Reading an antibody interface on a PadR family transcriptional regulator

The surface covered by this antibody Fv consisted of helical stretches of a PadR family transcriptional regulator and their neighbouring loops. Glycines and a proline lay at its centre, flanked by tyrosines, a methionine and basic residues. Every structure and verdict below came from computation, and none from measurement.

Target sequence: MKQRIKPFLPLSPASLHILLALAAEDLHGYGIMQEIARQSAGQYKIGPGTLYDNLKKLVGQGLVEETASRSATSDPRRRYYRLKALGRGVLVADIKRLTGVLREARTRLRVLKPRRA

Starting Fv: VH: QVQLQESGPGLVKPSETLSLTCTVSGYSILSGYGWGWIRQPPGKGLEWIGSIYGIDLTLYNPSLKTRVTISVDTSKNQFSLKLSSVTAADTAVYYCARLTESTDPFTGNWSLDIDIWGQGTMVTVSS VL: QSALTQPPSASGSPGQSVTISCTGTSSDIGGNNLVSWYQQHPGKAPKLMIYEVSKRPSGVPDRFSGSKSGNTASLTVSGLQAEDEADYYCSSLDSNFNLVFGGGTKLTVL

Computed backbone of the complex, before any changes:
Amino acid sequence: MKQRIKPFLPLSPASLHILLALAAEDLHGYGIMQEIARQSAGQYKIGPGTLYDNLKKLVGQGLVEETASRSATSDPRRRYYRLKALGRGVLVADIKRLTGVLREARTRLRVLKPRRA
Amino acid sequence: QVQLQESGPGLVKPSETLSLTCTVSGYSILSGYGWGWIRQPPGKGLEWIGSIYGIDLTLYNPSLKTRVTISVDTSKNQFSLKLSSVTAADTAVYYCARLTESTDPFTGNWSLDIDIWGQGTMVTVSS
Amino acid sequence: QSALTQPPSASGSPGQSVTISCTGTSSDIGGNNLVSWYQQHPGKAPKLMIYEVSKRPSGVPDRFSGSKSGNTASLTVSGLQAEDEADYYCSSLDSNFNLVFGGGTKLTVL
Repeated sequence: MKQRIKPFLPLSPASLHILLALAAEDLHGYGIMQEIARQSAGQYKIGPGTLYDNLKKLVGQGLVEETASRSATSDPRRRYYRLKALGRGVLVADIKRLTGVLREARTRLRVLKPRRA
Repeated sequence: QVQLQESGPGLVKPSETLSLTCTVSGYSILSGYGWGWIRQPPGKGLEWIGSIYGIDLTLYNPSLKTRVTISVDTSKNQFSLKLSSVTAADTAVYYCARLTESTDPFTGNWSLDIDIWGQGTMVTVSS
Repeated sequence: QSALTQPPSASGSPGQSVTISCTGTSSDIGGNNLVSWYQQHPGKAPKLMIYEVSKRPSGVPDRFSGSKSGNTASLTVSGLQAEDEADYYCSSLDSNFNLVFGGGTKLTVL
């Protein structure tokens, strides 16, 4: 793990989901809220105040940046956010950490066989 | 005590832009609260227009989103509404509001409430 | 547009109890999205009476109570008084994070 990434790990749940929502495309704040809900199948919904506080932090940390609209048909009054190269590196590193946790959990918790349907 | 007061023209011509300002007293607009606009046509119900969190995170009612802009002036502790291309259907009492959210990470329950309302200002769209 | 359905009117005599319903769907009231109630006297701004289904802000008397079952929330006003004559609105979030209101209920004290 590179030393410049290590201080950001582990990501909070809010930060992890925000970075993951931005991994495929630039989004405005409402778009981030929708994508977080979609990715979690509704299990995690971020409130707009919580989103704002986390975006402000992530921008200040250099993980995310504010950007202009990518489309002529997009709403010019909305602020868009983009995952920066450092932010992508942090996201990948946190996913590697979580993959290790999941692997260990599967080993130690033993998967039960399905009951007869 | 926290107080919200709307100001702006009471009469707007069709096709022009409705512009209102809300002055927040007794509390910083850069807090963790949201700041929003709600309207009520005469004799009708309440309609949420949109809200802003901090200086730049906006949520807009989809039916109005192409015409609405909400912004903050931190130096004056104010937030504002611009609603473009107005028609008679935009005639209403306009309220500014402070919004509170709560989220329970264990149950997933969350809510968004208006805990402080301005006095309201009537805006008429007429020739 | 009213995503939440309220009866247009309700009435009761002084001292009685009146219950106002607010019906939505599994995407708002029936889900993890909680319900608030506002009171509005003629010519005045609304006032928050109930939040998080059943909680009262400071200064709201305990004769105002709220509940929720399935897709329906209820506001109960017990010990009805003349000043309770007003319009009452429920609100919730929808699945797209929009703040939505019921159509309103005019409560008349007979």

Numbering runs sequentially along each chain. Each variant was built on the incumbent, the best design so far, and compared with it.

1. The first variant combined heavy-chain Gly54Ser and Leu57Asp with light-chain Phe97Asp. Gly54 had grazed target Tyr52, Leu57 had rested against target Gly29, Pro48, Leu51 and Tyr52, and Phe97 had covered target Tyr30, Met33, Gln34 and Lys45. The combination was predicted to diminish binding and was dropped. No reliable bound structure emerged. Placing carboxylates against two largely nonpolar patches was probably costly, though no single mutation could be blamed.

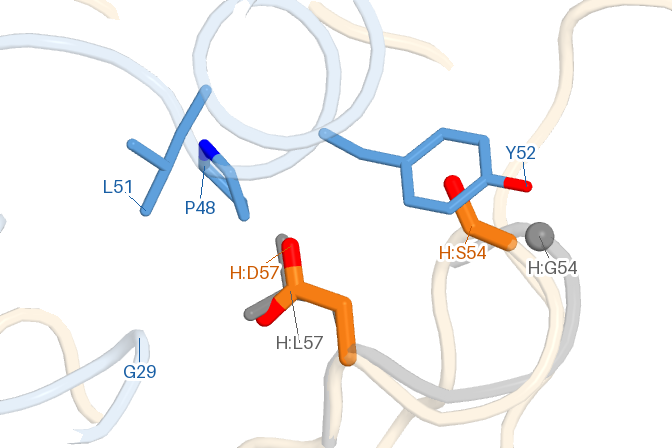
Heavy-chain Leu57Asp and Gly54Ser are overlaid on the incumbent's pose, with old side chains gray, new ones orange, and target Gly29, Pro48, Leu51 and Tyr52 blue. These views use one predicted model apiece and draw its polar contacts as dashes; the text follows the consensus of the predictions, so the two can differ.

2. Heavy-chain Gly54Pro, Glu101Gln and Trp110Val came next. Gly54 had skimmed target Tyr52, and Trp110 had lain on target Gly47 and Pro48. Glu101 had touched target Gly47 and Gly49 while hydrogen bonding to the backbone of Gly49 and Thr50 and to the Thr50 side chain. Predicted binding was essentially unchanged, so the starting design stayed. Gln101 kept those hydrogen bonds, suggesting that they did not require a charge. Val110 touched only target Gly47, while heavy-chain Leu112 met target Pro48, and heavy-chain Pro54 and Ile55 met target Tyr52.

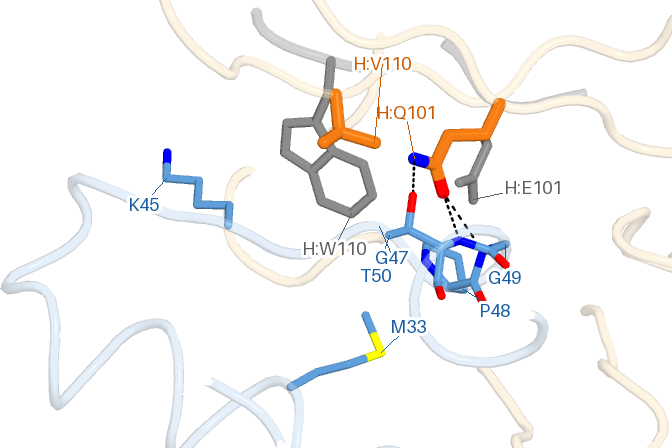
Heavy-chain Glu101Gln and Trp110Val appear beside target Gly47, Pro48, Gly49 and Thr50.

3. Heavy-chain Tyr53Lys replaced a CDR-H2 ring that had leaned on target Pro48, Gly49 and Tyr52. This mutation was expected to hurt and was not kept. The complex could not be modelled with confidence. A flat ring suits proline and exposed glycine backbone, and a flexible, charged lysine was probably a poor substitute.

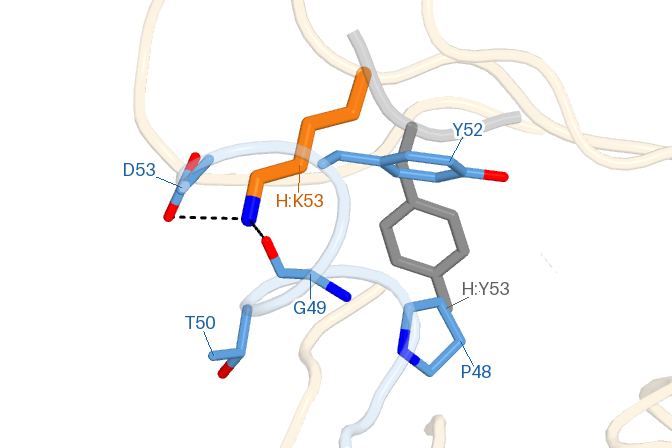
Heavy-chain Tyr53Lys is shown with target Pro48, Gly49, Tyr52 and Asp53.

4. Heavy-chain Gly54Leu added a side chain where CDR-H2 had only brushed target Tyr52. It was predicted to diminish binding, leaving the incumbent in place. Its contacts were uncertain. Leucine may have been too bulky here, since the compact proline had been accommodated in variant 2.

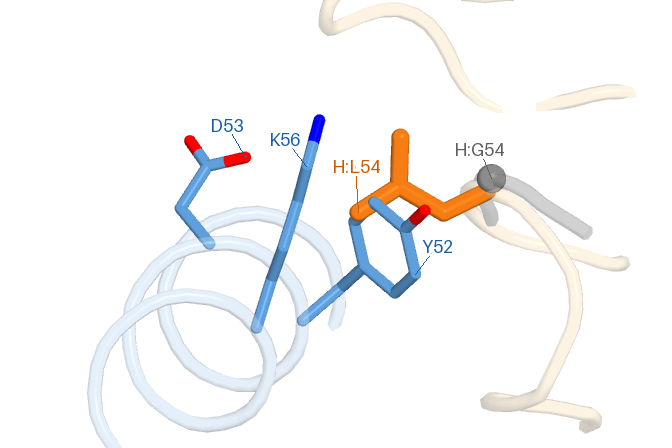
Heavy-chain Gly54Leu is superimposed on the incumbent's pose near target Tyr52, Asp53 and Lys56.

5. Heavy-chain Thr103Lys altered a CDR-H3 residue with no persistent target contact. The mutation was predicted to boost binding, and this variant became the incumbent. Lysine made no lasting contact either, but heavy-chain Trp110 gained a hydrogen bond to the backbone of target Lys45, and light-chain Phe97 lost touch with target Gln34. The benefit may have been indirect, through a shift in the loop.

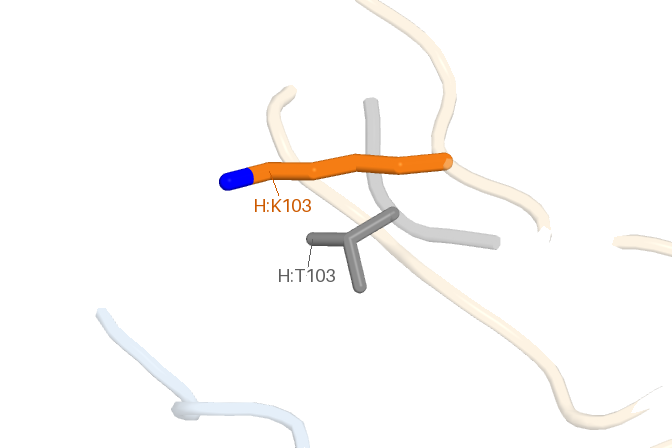
Heavy-chain Thr103Lys is shown with no target residue near enough to draw.

6. Light-chain Asn96Asp introduced a charge in CDR-L3, where the incumbent's asparagine had lightly touched target Tyr30. It was expected neither to help nor to hurt, and asparagine was retained. Asp96 hydrogen bonded to that tyrosine through its own backbone, which may explain why the side chain mattered little.

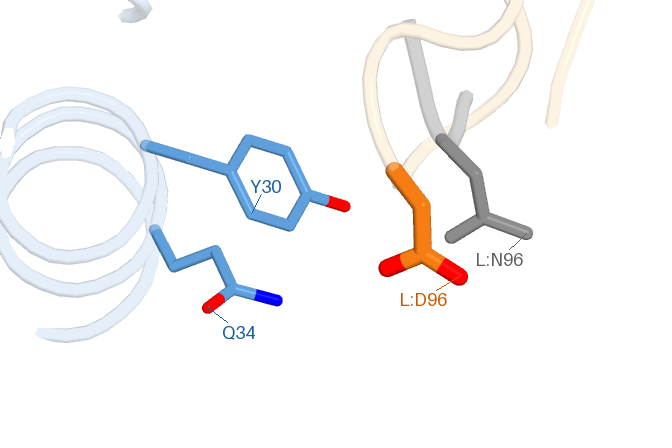
Light-chain Asn96Asp appears with target Tyr30 and Gln34.

7. Heavy-chain Leu30Glu and Gly54Arg were joined by light-chain Phe97Ser. Both heavy-chain residues had made glancing contact with target Tyr52, while Phe97 had sat against target Tyr30, Met33 and Lys45. Together they were expected to hurt, and all were discarded. No dependable placement was found. Losing the aromatic ring was a plausible cause, but so was crowding by arginine.

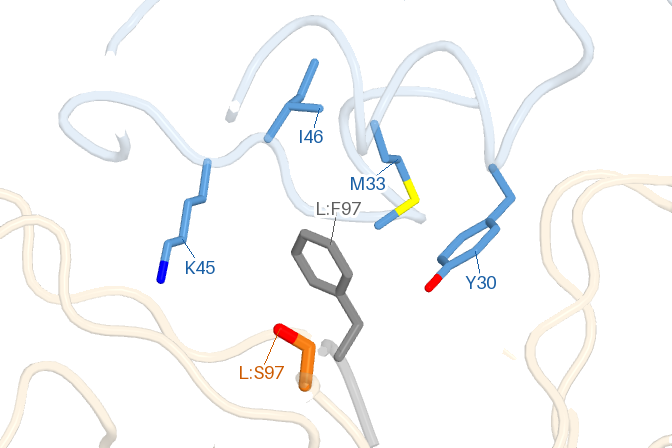
Light-chain Phe97Ser is laid onto the incumbent's pose beside target Tyr30, Met33, Lys45 and Ile46.

8. This variant carried heavy-chain Asp56Lys, Leu59Gln and Glu101Leu. Asp56 had contacted target Arg79 and hydrogen bonded to its backbone, Leu59 had touched target Tyr30 and Pro48, and Glu101 had hydrogen bonded to target Gly49 and Thr50. The set was predicted to diminish binding sharply and was rejected. With no trustworthy structure, several explanations remained: lysine brought positive charge toward an arginine, glutamine made a nonpolar contact polar, and leucine could not form side-chain hydrogen bonds.

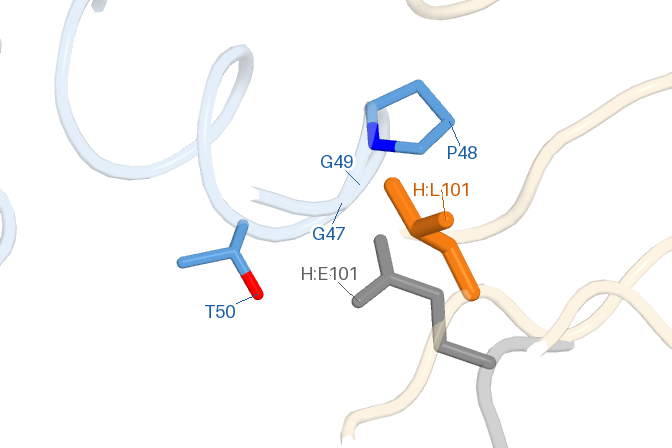
Heavy-chain Glu101Leu is overlaid on the incumbent's pose with target Gly47, Pro48, Gly49 and Thr50.

9. Heavy-chain Glu101Asp shortened the side chain that had lain against target Gly47 and hydrogen bonded to target Gly49 and Thr50. Removing this one methylene was expected to hurt greatly, so glutamate stayed. New contacts could not be assigned. Because aspartate preserved the charge, whereas the tolerated glutamine of variant 2 preserved the length, reach appeared to matter more than charge.

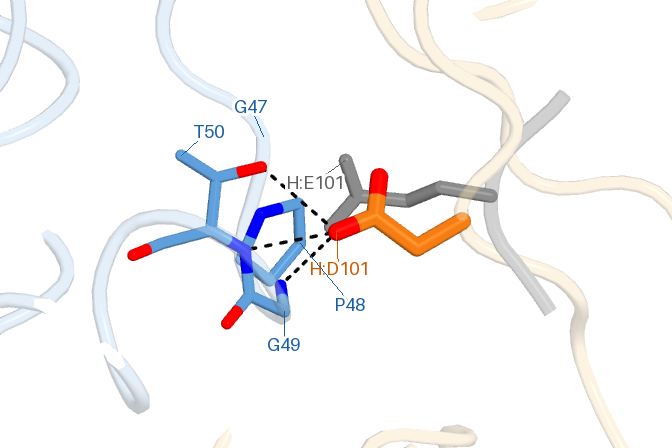
Heavy-chain Glu101Asp is drawn beside target Gly47, Pro48, Gly49 and Thr50.

10. Heavy-chain Trp110Leu replaced a CDR-H3 residue that had spread over target Met33, Lys45, Ile46, Gly47 and Pro48 and hydrogen bonded to the Lys45 backbone. It was predicted to boost binding and was carried forward alongside heavy-chain Lys103. Leucine touched only target Gly47, so the contacts did not explain the gain. A smaller residue may have let the loop settle more easily, although valine, mixed with other mutations, had brought no net benefit.

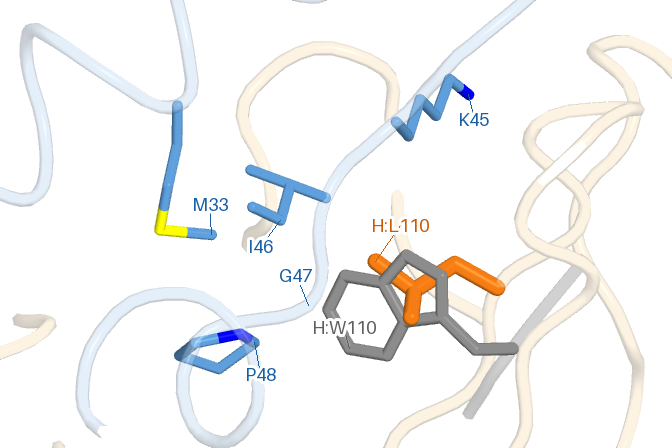
Heavy-chain Trp110Leu is shown with target Met33, Lys45, Ile46, Gly47 and Pro48.

11. Heavy-chain Tyr53Arg, Pro105Tyr and Gly108Thr were made together. Tyr53 had covered target Pro48 and Gly49, while the two CDR-H3 residues had lacked consistent target contacts. A steep fall in binding was predicted, and the incumbent stood. The binding geometry remained unresolved. Removing the tyrosine echoed variant 3, but replacing proline and glycine could also have reshaped the loop.

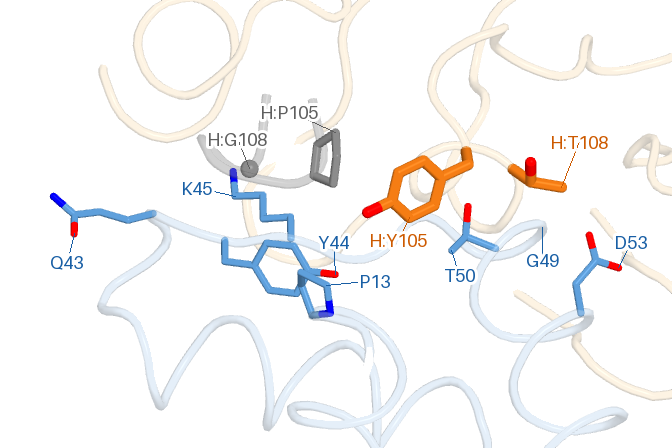
Heavy-chain Pro105Tyr and Gly108Thr are placed on the incumbent's pose near target Gln43, Tyr44, Lys45, Gly49 and Thr50.

12. Heavy-chain Gly32Ala added a methyl group in CDR-H1, where glycine had scarcely reached target Gly49. This was expected to help, and the mutation joined the incumbent. Alanine now sat against target Gly49, while heavy-chain Leu57 lost its contact with target Tyr52. The methyl probably filled a small space over the target's glycine.

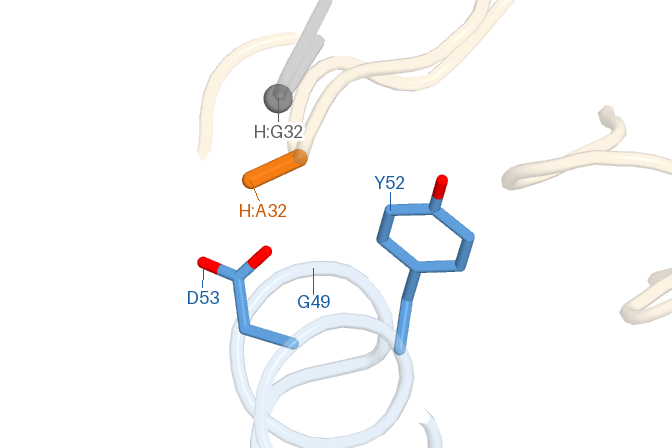
Heavy-chain Gly32Ala appears next to target Gly49, Tyr52 and Asp53.

13. Light-chain Phe97Gly removed the side chain that had rested on target Tyr30, Met33 and Lys45. It was predicted to diminish binding severely, and phenylalanine was kept. No convincing complex resulted. Unlike variants 1 and 7, this one isolated the position. It suggested that the ring's nonpolar packing was important, although glycine might also have loosened CDR-L3.

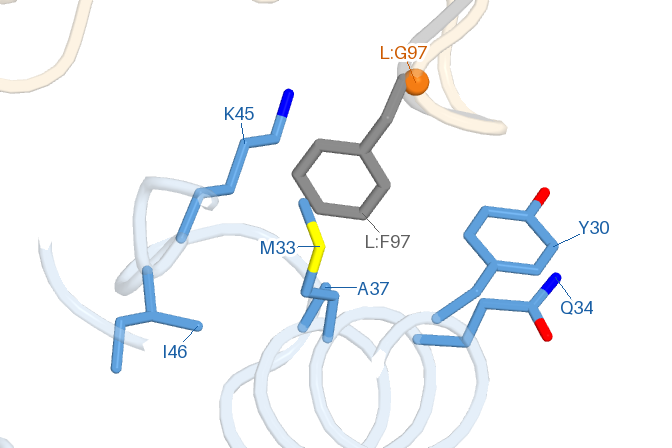
Light-chain Phe97Gly is superimposed on the incumbent's pose with target Tyr30, Met33, Gln34 and Lys45.

14. Heavy-chain Tyr33Lys, Leu57Ile and Thr100Val were combined. Only Leu57 had made regular contact, with target Gly29, Pro48 and Leu51. The trio was predicted to boost binding, and all three were adopted. Ile57 touched target Gly29, Leu51 and Tyr52, while Lys33 and Val100 formed no stable contacts. Heavy-chain Asp56 gained contact with target Tyr81, heavy-chain Lys65 no longer lay near the like-charged target Arg78, and light-chain Asn33 lost a hydrogen bond to target Lys45. Repacking around CDR-H2 may have contributed, but the credit could not be divided.

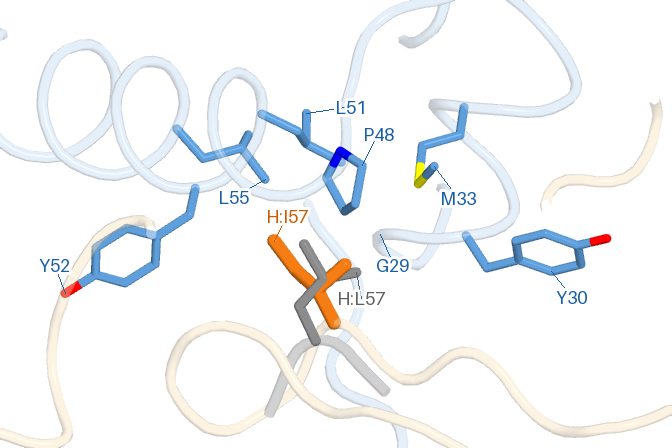
Heavy-chain Leu57Ile is shown among target Gly29, Pro48, Leu51, Tyr52 and Leu55.

Variant 14 was the best design overall and was predicted to bind far better than the start. It carried heavy-chain Gly32Ala, Tyr33Lys, Leu57Ile, Thr100Val, Thr103Lys and Trp110Leu, with the light chain unchanged.

Final Fv: VH: QVQLQESGPGLVKPSETLSLTCTVSGYSILSAKGWGWIRQPPGKGLEWIGSIYGIDITLYNPSLKTRVTISVDTSKNQFSLKLSSVTAADTAVYYCARLVESKDPFTGNLSLDIDIWGQGTMVTVSS VL: QSALTQPPSASGSPGQSVTISCTGTSSDIGGNNLVSWYQQHPGKAPKLMIYEVSKRPSGVPDRFSGSKSGNTASLTVSGLQAEDEADYYCSSLDSNFNLVFGGGTKLTVL

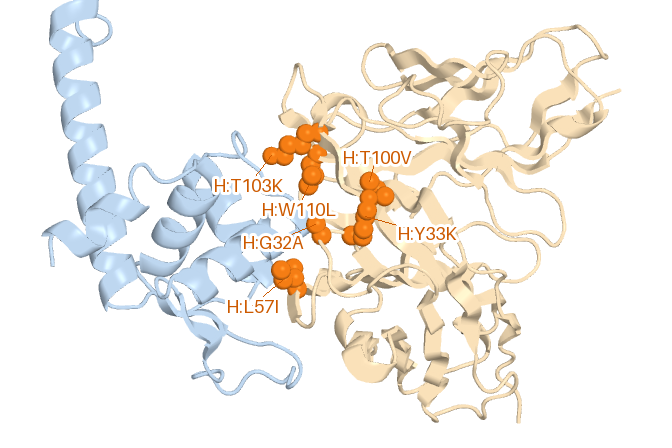
The final complex is shown with the target pale blue, the binder pale orange, and side chains that differ from the start as orange spheres.

The predictions favored a close fit around the target stretch from Gly47 to Thr50. Heavy-chain position 101 called for a polar side chain long enough to hydrogen bond there, either glutamate or apparently glutamine. Heavy-chain Tyr53 supplied a ring over target Pro48 and Gly49, and heavy-chain Ala32 added a small contact beside it. Leucine was preferred to tryptophan at heavy-chain 110, and lysine to threonine at heavy-chain 103, which in the final model reached the backbone of target Lys45.

Around this centre, the predictions favored nonpolar cover: light-chain Phe97 and heavy-chain Leu59 on target Tyr30 and Met33, and heavy-chain Ile57 or Leu57 against target Gly29 and Leu51. Heavy-chain Asp56 met target Arg79 and Tyr81, although heavy-chain positions 56, 57 and 59 were never changed alone. The changes to avoid were shortening heavy-chain Glu101, removing the ring of heavy-chain Tyr53 or light-chain Phe97, and placing a bulky side chain at heavy-chain 54.